Mutating a minibinder against a bacterial nuclease domain protein

The target was a bacterial Phage-Barnase-EndoU-ColicinE5/D-RelE like nuclease 2 domain-containing protein.

Target sequence: MTKIPDFLPPILDLRGTWEEILDRLYAVFCRDFKKGAVYHNGMRIIYNGRVLLDGHDKEEGFWHVVSKEDRVSGERLIDYRRAERLPWARPTMESPERSEIKVFDYDHGVKDFGVRCYIWLAEYDYVLILQKKKKALFWVTAYYVDSERGRKDLTRRYEKRLQKTATAC

Starting binder: MSEEQILHPSRISDIRARAILGPDDSPVRIFIETPDGKRFEATIPKEKVGYVEDVVGTDEDGNERTFTVHVQPEKNRVQVEER

Nothing here was measured: every structure and every effect on binding is a prediction.

The first step was V52T. The binder's V52 sat in a loop against the target's I21 and Y80 and shared a main-chain hydrogen bond with target G16. Relative to the starting binder, predicted affinity decreased, and the mutation was dropped. Threonine kept those contacts and added a hydrogen bond to Y80, so the contacts alone did not explain the loss.

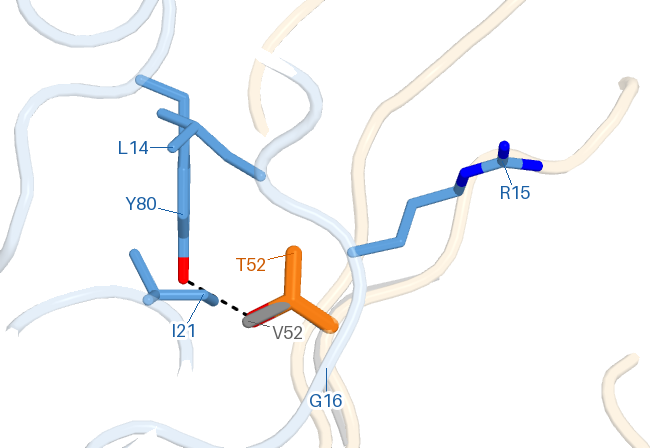
V52T beside target G16, I21 and Y80, with the old side chain in gray, the new one in orange and target residues in blue. In every panel, a dashed line is a polar contact in that particular model; the text counts only contacts that most of the models share.

Next came I12V, in another binder loop. The isoleucine lay against target K68, D70 and L77, with its backbone hydrogen-bonded to K68. With valine present, the modelled hold on the target loosened, so I12 stayed. Only the contact with L77 survived, perhaps because the shorter side chain seated this loop less well.

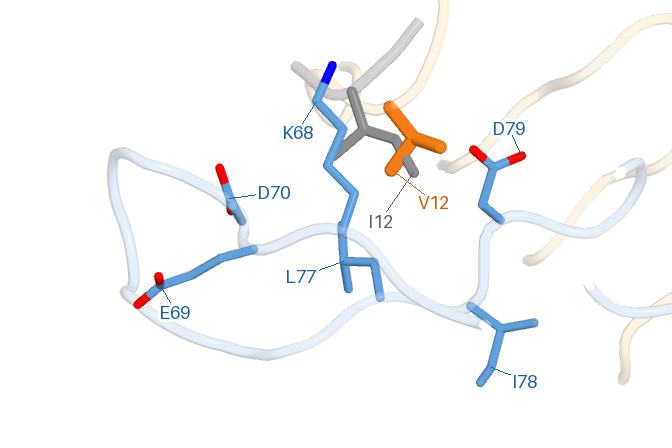
I12V with target K68, D70 and L77.

Q79H changed a residue on binder strand 7 that rested on target L77 and Y80 and hydrogen-bonded to the backbone of target I78. The computed outcome was a large loss of engagement, and glutamine was retained. The mutant could not be placed reliably on the target, leaving no contacts to inspect. Possibly the stiffer ring could not reproduce the amide's bond to the backbone.

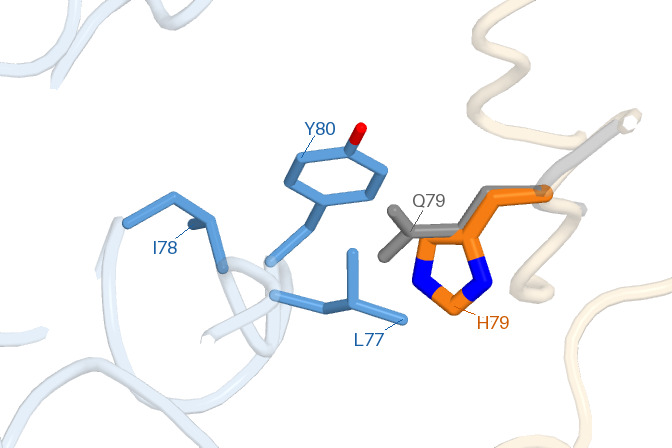
Q79H with target L77, I78 and Y80.

V52A returned to the valine that touched target G16, I21 and Y80. It made for a worse predicted binder and was set aside. Alanine preserved the main-chain bond to G16 and still met Y80, but no longer reached I21. Losing that hydrophobic contact was the likely cost.

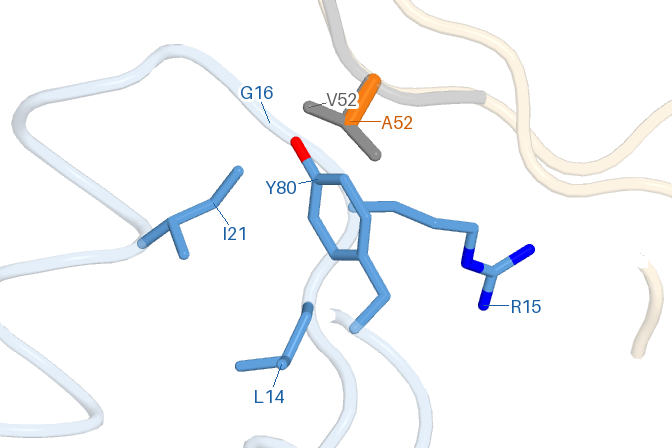
V52A near target G16, I21 and Y80.

One residue earlier in that loop, Y51H replaced a tyrosine lying over target G16 and T17. Predicted affinity was roughly maintained, and the working design remained the starting sequence. Histidine covered the same residues, suggesting that either flat ring could serve against this target loop.

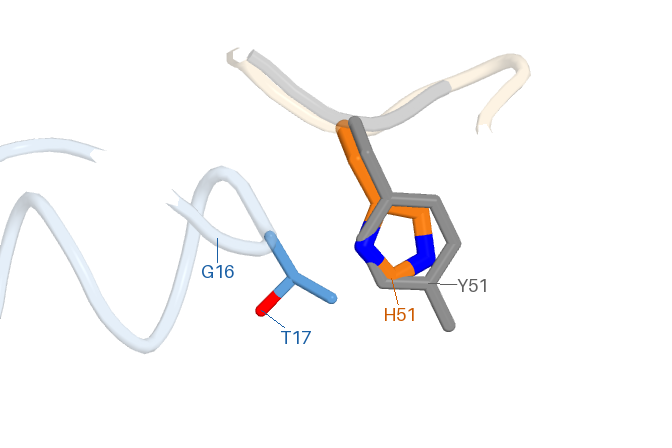
Y51H with target G16 and T17.

On binder strand 6, T68Q altered a threonine that leaned on target Y80 and hydrogen-bonded to target R81. With this mutation, the predicted grip loosened greatly, and it was discarded. No trustworthy bound arrangement emerged, so the cause was uncertain. A long, flexible glutamine may have been a poor substitute for a compact, branched residue.

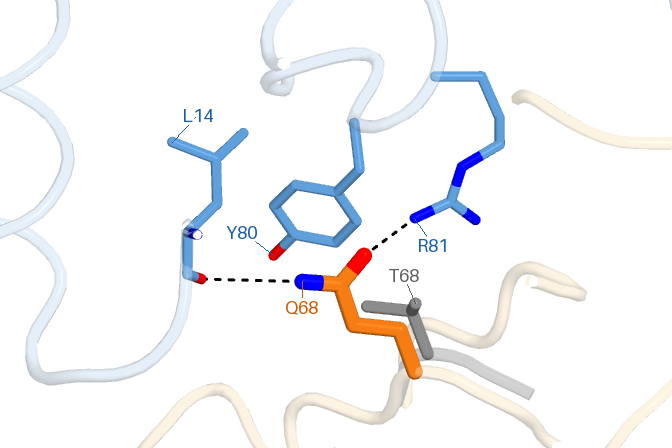
T68Q with target L14, Y80 and R81.

The following step combined R11Q+E81Q. The binder's loop residue R11 touched target V72 and used its backbone to bond with target D70 and R71. The binder's E81, on strand 7, lay against target Y80 and near the similarly charged target D79. The result was a large improvement in predicted engagement, and the double mutant became the working design. Q11 made the same contacts as the arginine, whereas Q81 now touched D79 and hydrogen-bonded both to it and to the Y80 backbone. Exchanging repulsion between acids for a neutral amide's hydrogen bonds was a plausible explanation, though neither mutation was tried alone.

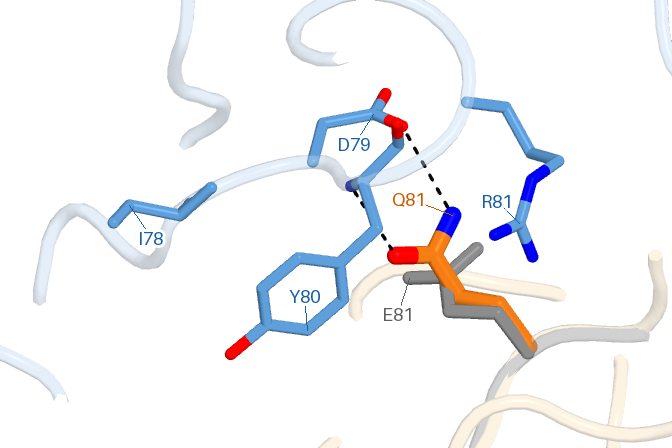
E81Q with target D79, Y80 and R81.

V52T was then tried on this new background, where the valine still contacted target G16, I21 and Y80. It made for a better binder in the prediction and joined the working design. As before, threonine kept the contacts and added a hydrogen bond to Y80, offering a hydroxyl on a valine-like shape. That bond may have helped here, but the local contacts did not reveal why the same mutation had opposite effects in the two backgrounds.

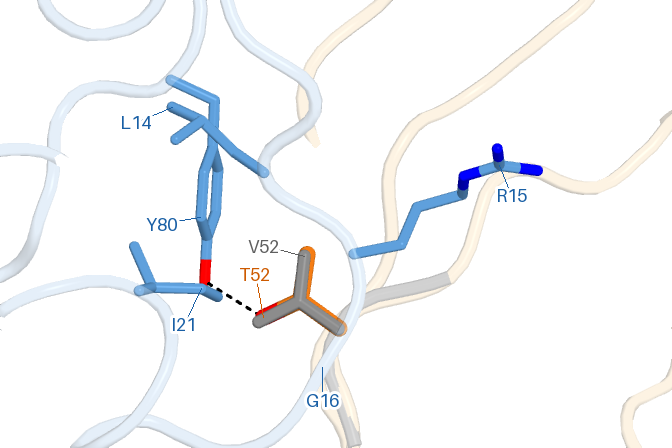
V52T with target G16, I21 and Y80.

I12Q+R83Y changed two binder loop residues. I12 touched target D70 and L77 and bonded through its backbone to target K68, while R83 formed a salt bridge with target E84 and lay against the like-charged target R81. Compared with the working design, computed affinity fell, and neither mutation was kept. Q12 touched K68 and L77, moved its backbone bond to D70, and bonded to the main chain of target L77 and I78. Y83 only grazed target I11 and R81, and binder H70 lost its hydrogen bond to target Y80. That loss and the missing salt bridge may have outweighed the new bonds.

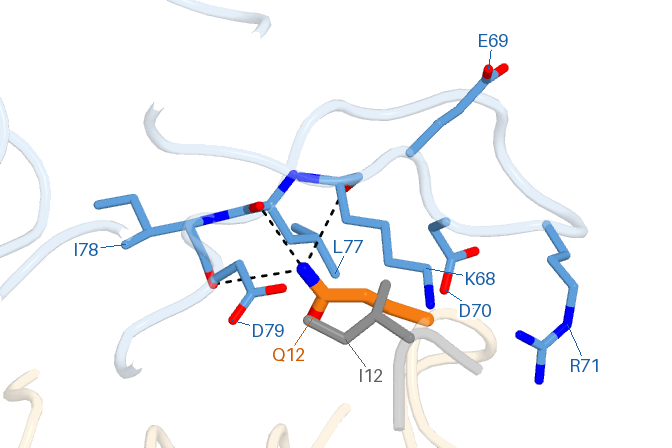
I12Q among target K68, D70, L77 and I78.

The next step revisited I12V alone, shortening the residue that contacted target K68, D70 and L77. With valine in place, the predicted hold stayed about the same, and the working design kept isoleucine. V12 touched target L77 and D79 but lacked the backbone bond to K68. The D79 contact, absent in the earlier attempt, might have compensated.

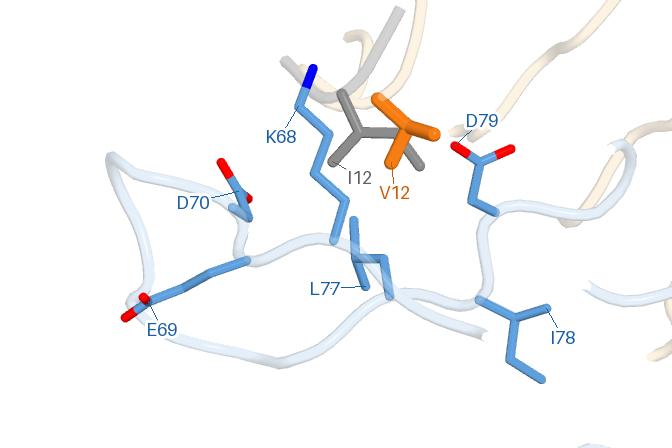
I12V with target K68, L77 and D79.

Q11H replaced a glutamine that by then touched target V72 and made a backbone hydrogen bond to target D70. The effect on modelled engagement was an improvement, and H11 was carried forward. Histidine retained both contacts and added backbone bonding to target R71, including a link between the two main chains. The backbone of binder S13 also gained a bond to R71. Since the new bonds came from the binder's backbone, histidine probably helped by favoring a loop shape that matched the target's loop.

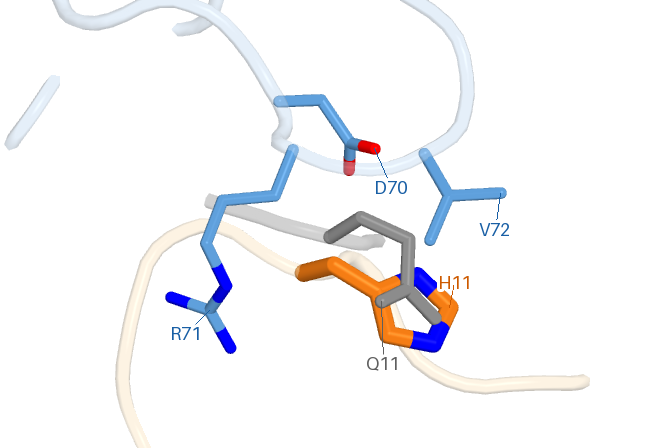
Q11H beside target D70, R71 and V72.

In I12E+E82Y, the binder's I12 had rested on target K68, L77 and D79 with a backbone bond to K68, and its E82, on strand 7, had bonded through the backbone to target R81. The pair made for a worse predicted binder and was left behind. E12 still touched K68 and L77, but lost the backbone bond and brought negative charge near target D70. Y82 kept its backbone bond. Elsewhere, binder Q81 gained a bond to the main chain of target I78, but binder H70 lost its bond to target Y80, and binder R77 and Q79 came away from target L77. Repulsion from D70 could have contributed, although the two mutations were not separated.

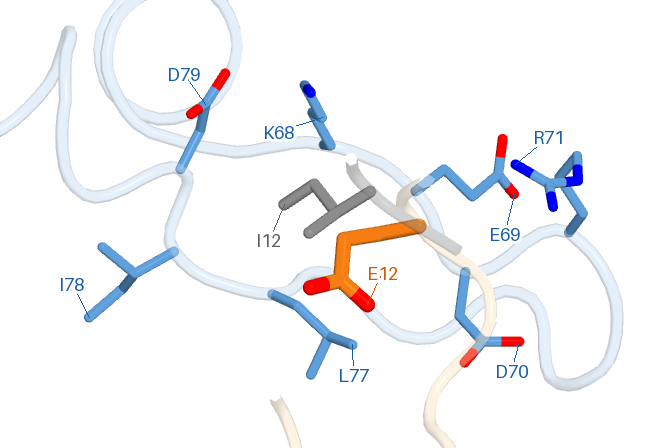
I12E with target K68, D70 and L77.

Q81N shortened the binder glutamine that lay against target D79 and Y80, hydrogen-bonding to the former and to the backbone of the latter. Predicted affinity dropped sharply, so Q81 stayed. Asparagine kept only the packing against Y80. The same amide, held one methylene closer to the strand, apparently could not reach its partners.

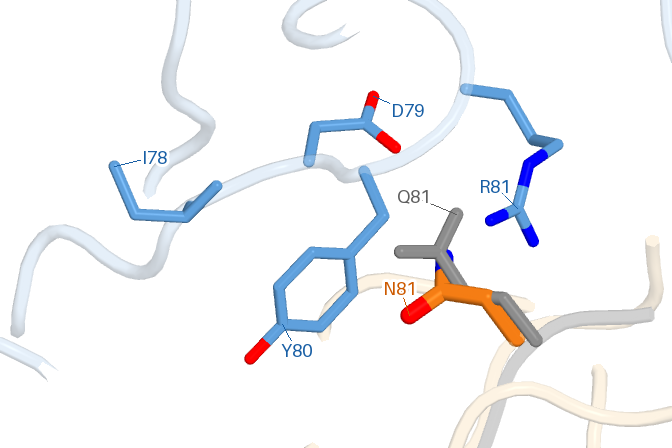
Q81N with target D79 and Y80.

H11E+I12V altered neighbors in the binder loop, where H11 engaged target D70, R71 and V72, and I12 engaged target K68, L77 and D79. With both present, the computed hold weakened, and the working design was unchanged. E11 formed a salt bridge with R71, but both it and binder S13 lost their backbone bonds to that residue. V12 lost K68, while binder R77 gained a hydrogen bond to target S73. The new charge pair seemingly did not make up for the lost backbone bonding, though the cost could not be assigned to either mutation.

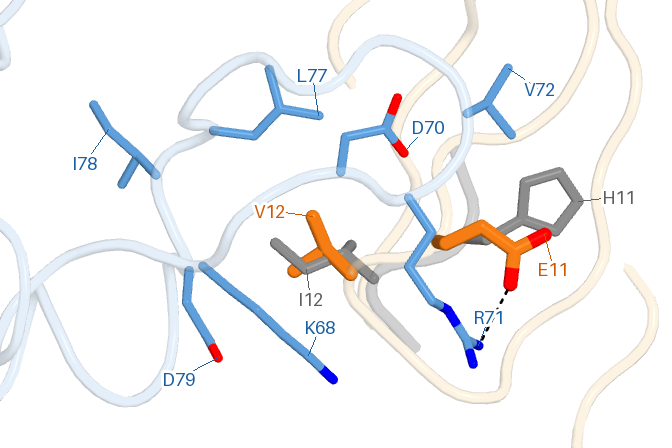
H11E+I12V with target K68, D70, R71, V72 and L77.

Q81W put an indole in place of the binder amide that bonded to target D79 and the backbone of target Y80. The predicted outcome for engagement was a large loss, and glutamine again remained. Tryptophan lay against target Y80 and R81 without those hydrogen bonds. Binder T52 also lost contact with target I21, binder T68 with target Y80, and binder K75 its salt bridge with target E75. Such scattered losses suggested that the bulky ring had shifted the whole binder.

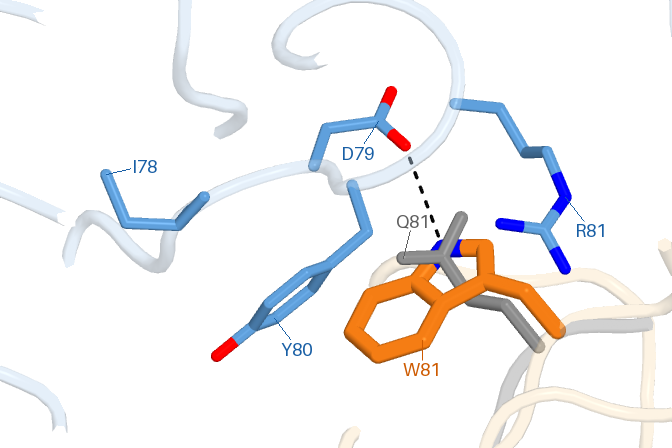
Q81W with target D79, Y80 and R81.

T68Y replaced the strand 6 threonine that touched target Y80 and bonded to target R81. It made for a worse binder in the model and was not adopted. Tyrosine still met Y80 and reached target E84 with a hydrogen bond, but gave up the bond to R81. Binder H70 lost its bond to Y80, and binder R83 drew away from target R81. The larger side chain probably disturbed the fit around these residues.

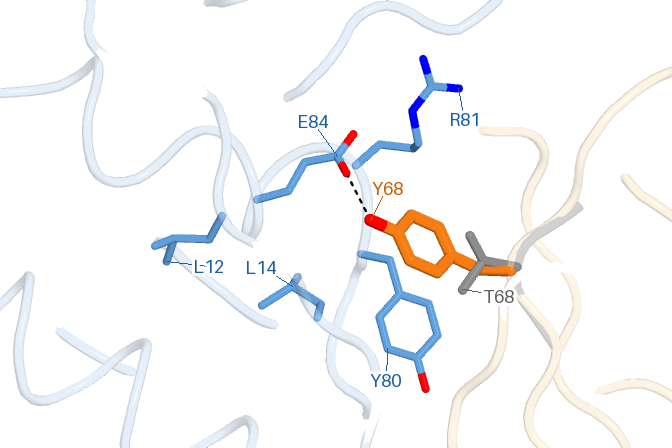
T68Y with target Y80, R81 and E84.

The best design overall carried R11H+V52T+E81Q. It was predicted to bind far better than the start, with a confidently modelled interface.

Final binder: MSEEQILHPSHISDIRARAILGPDDSPVRIFIETPDGKRFEATIPKEKVGYTEDVVGTDEDGNERTFTVHVQPEKNRVQVQER

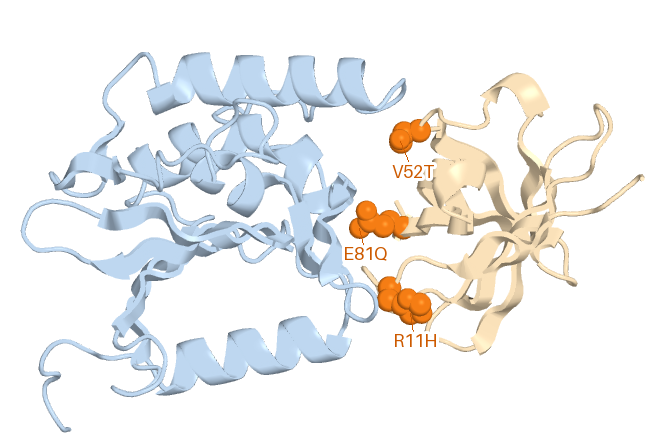
The whole final complex, with the target in pale blue, the binder in pale orange and side chains that differ from the start as orange spheres.

Taken together, the predictions favored a binder that surrounded target Y80 with well-sized polar residues: T52, T68, H70, Q79 and Q81. Binder position 81 did best with a neutral amide long enough to reach target D79, position 79 with glutamine, and position 68 with compact threonine. Position 52 suited a small branched residue reaching target I21, with threonine preferred only after R11Q+E81Q, while position 51 accepted either ring tried. Along the target's stretch from K68 to V72, the models favored backbone hydrogen bonding, supported by histidine at binder position 11 and isoleucine at 12, where valine was at best equal. Salt bridges from binder D14 to target R71, binder K75 and R77 to target E75, and binder R83 to target E84 completed the interface. The predictions argued against larger residues at binder position 68, histidine at 79, alanine at 52, and a shorter or bulkier residue at 81. More tentatively, since the evidence came from paired mutations, they disfavored placing acids next to target D70 or D79 and trading backbone hydrogen bonds for a new salt bridge.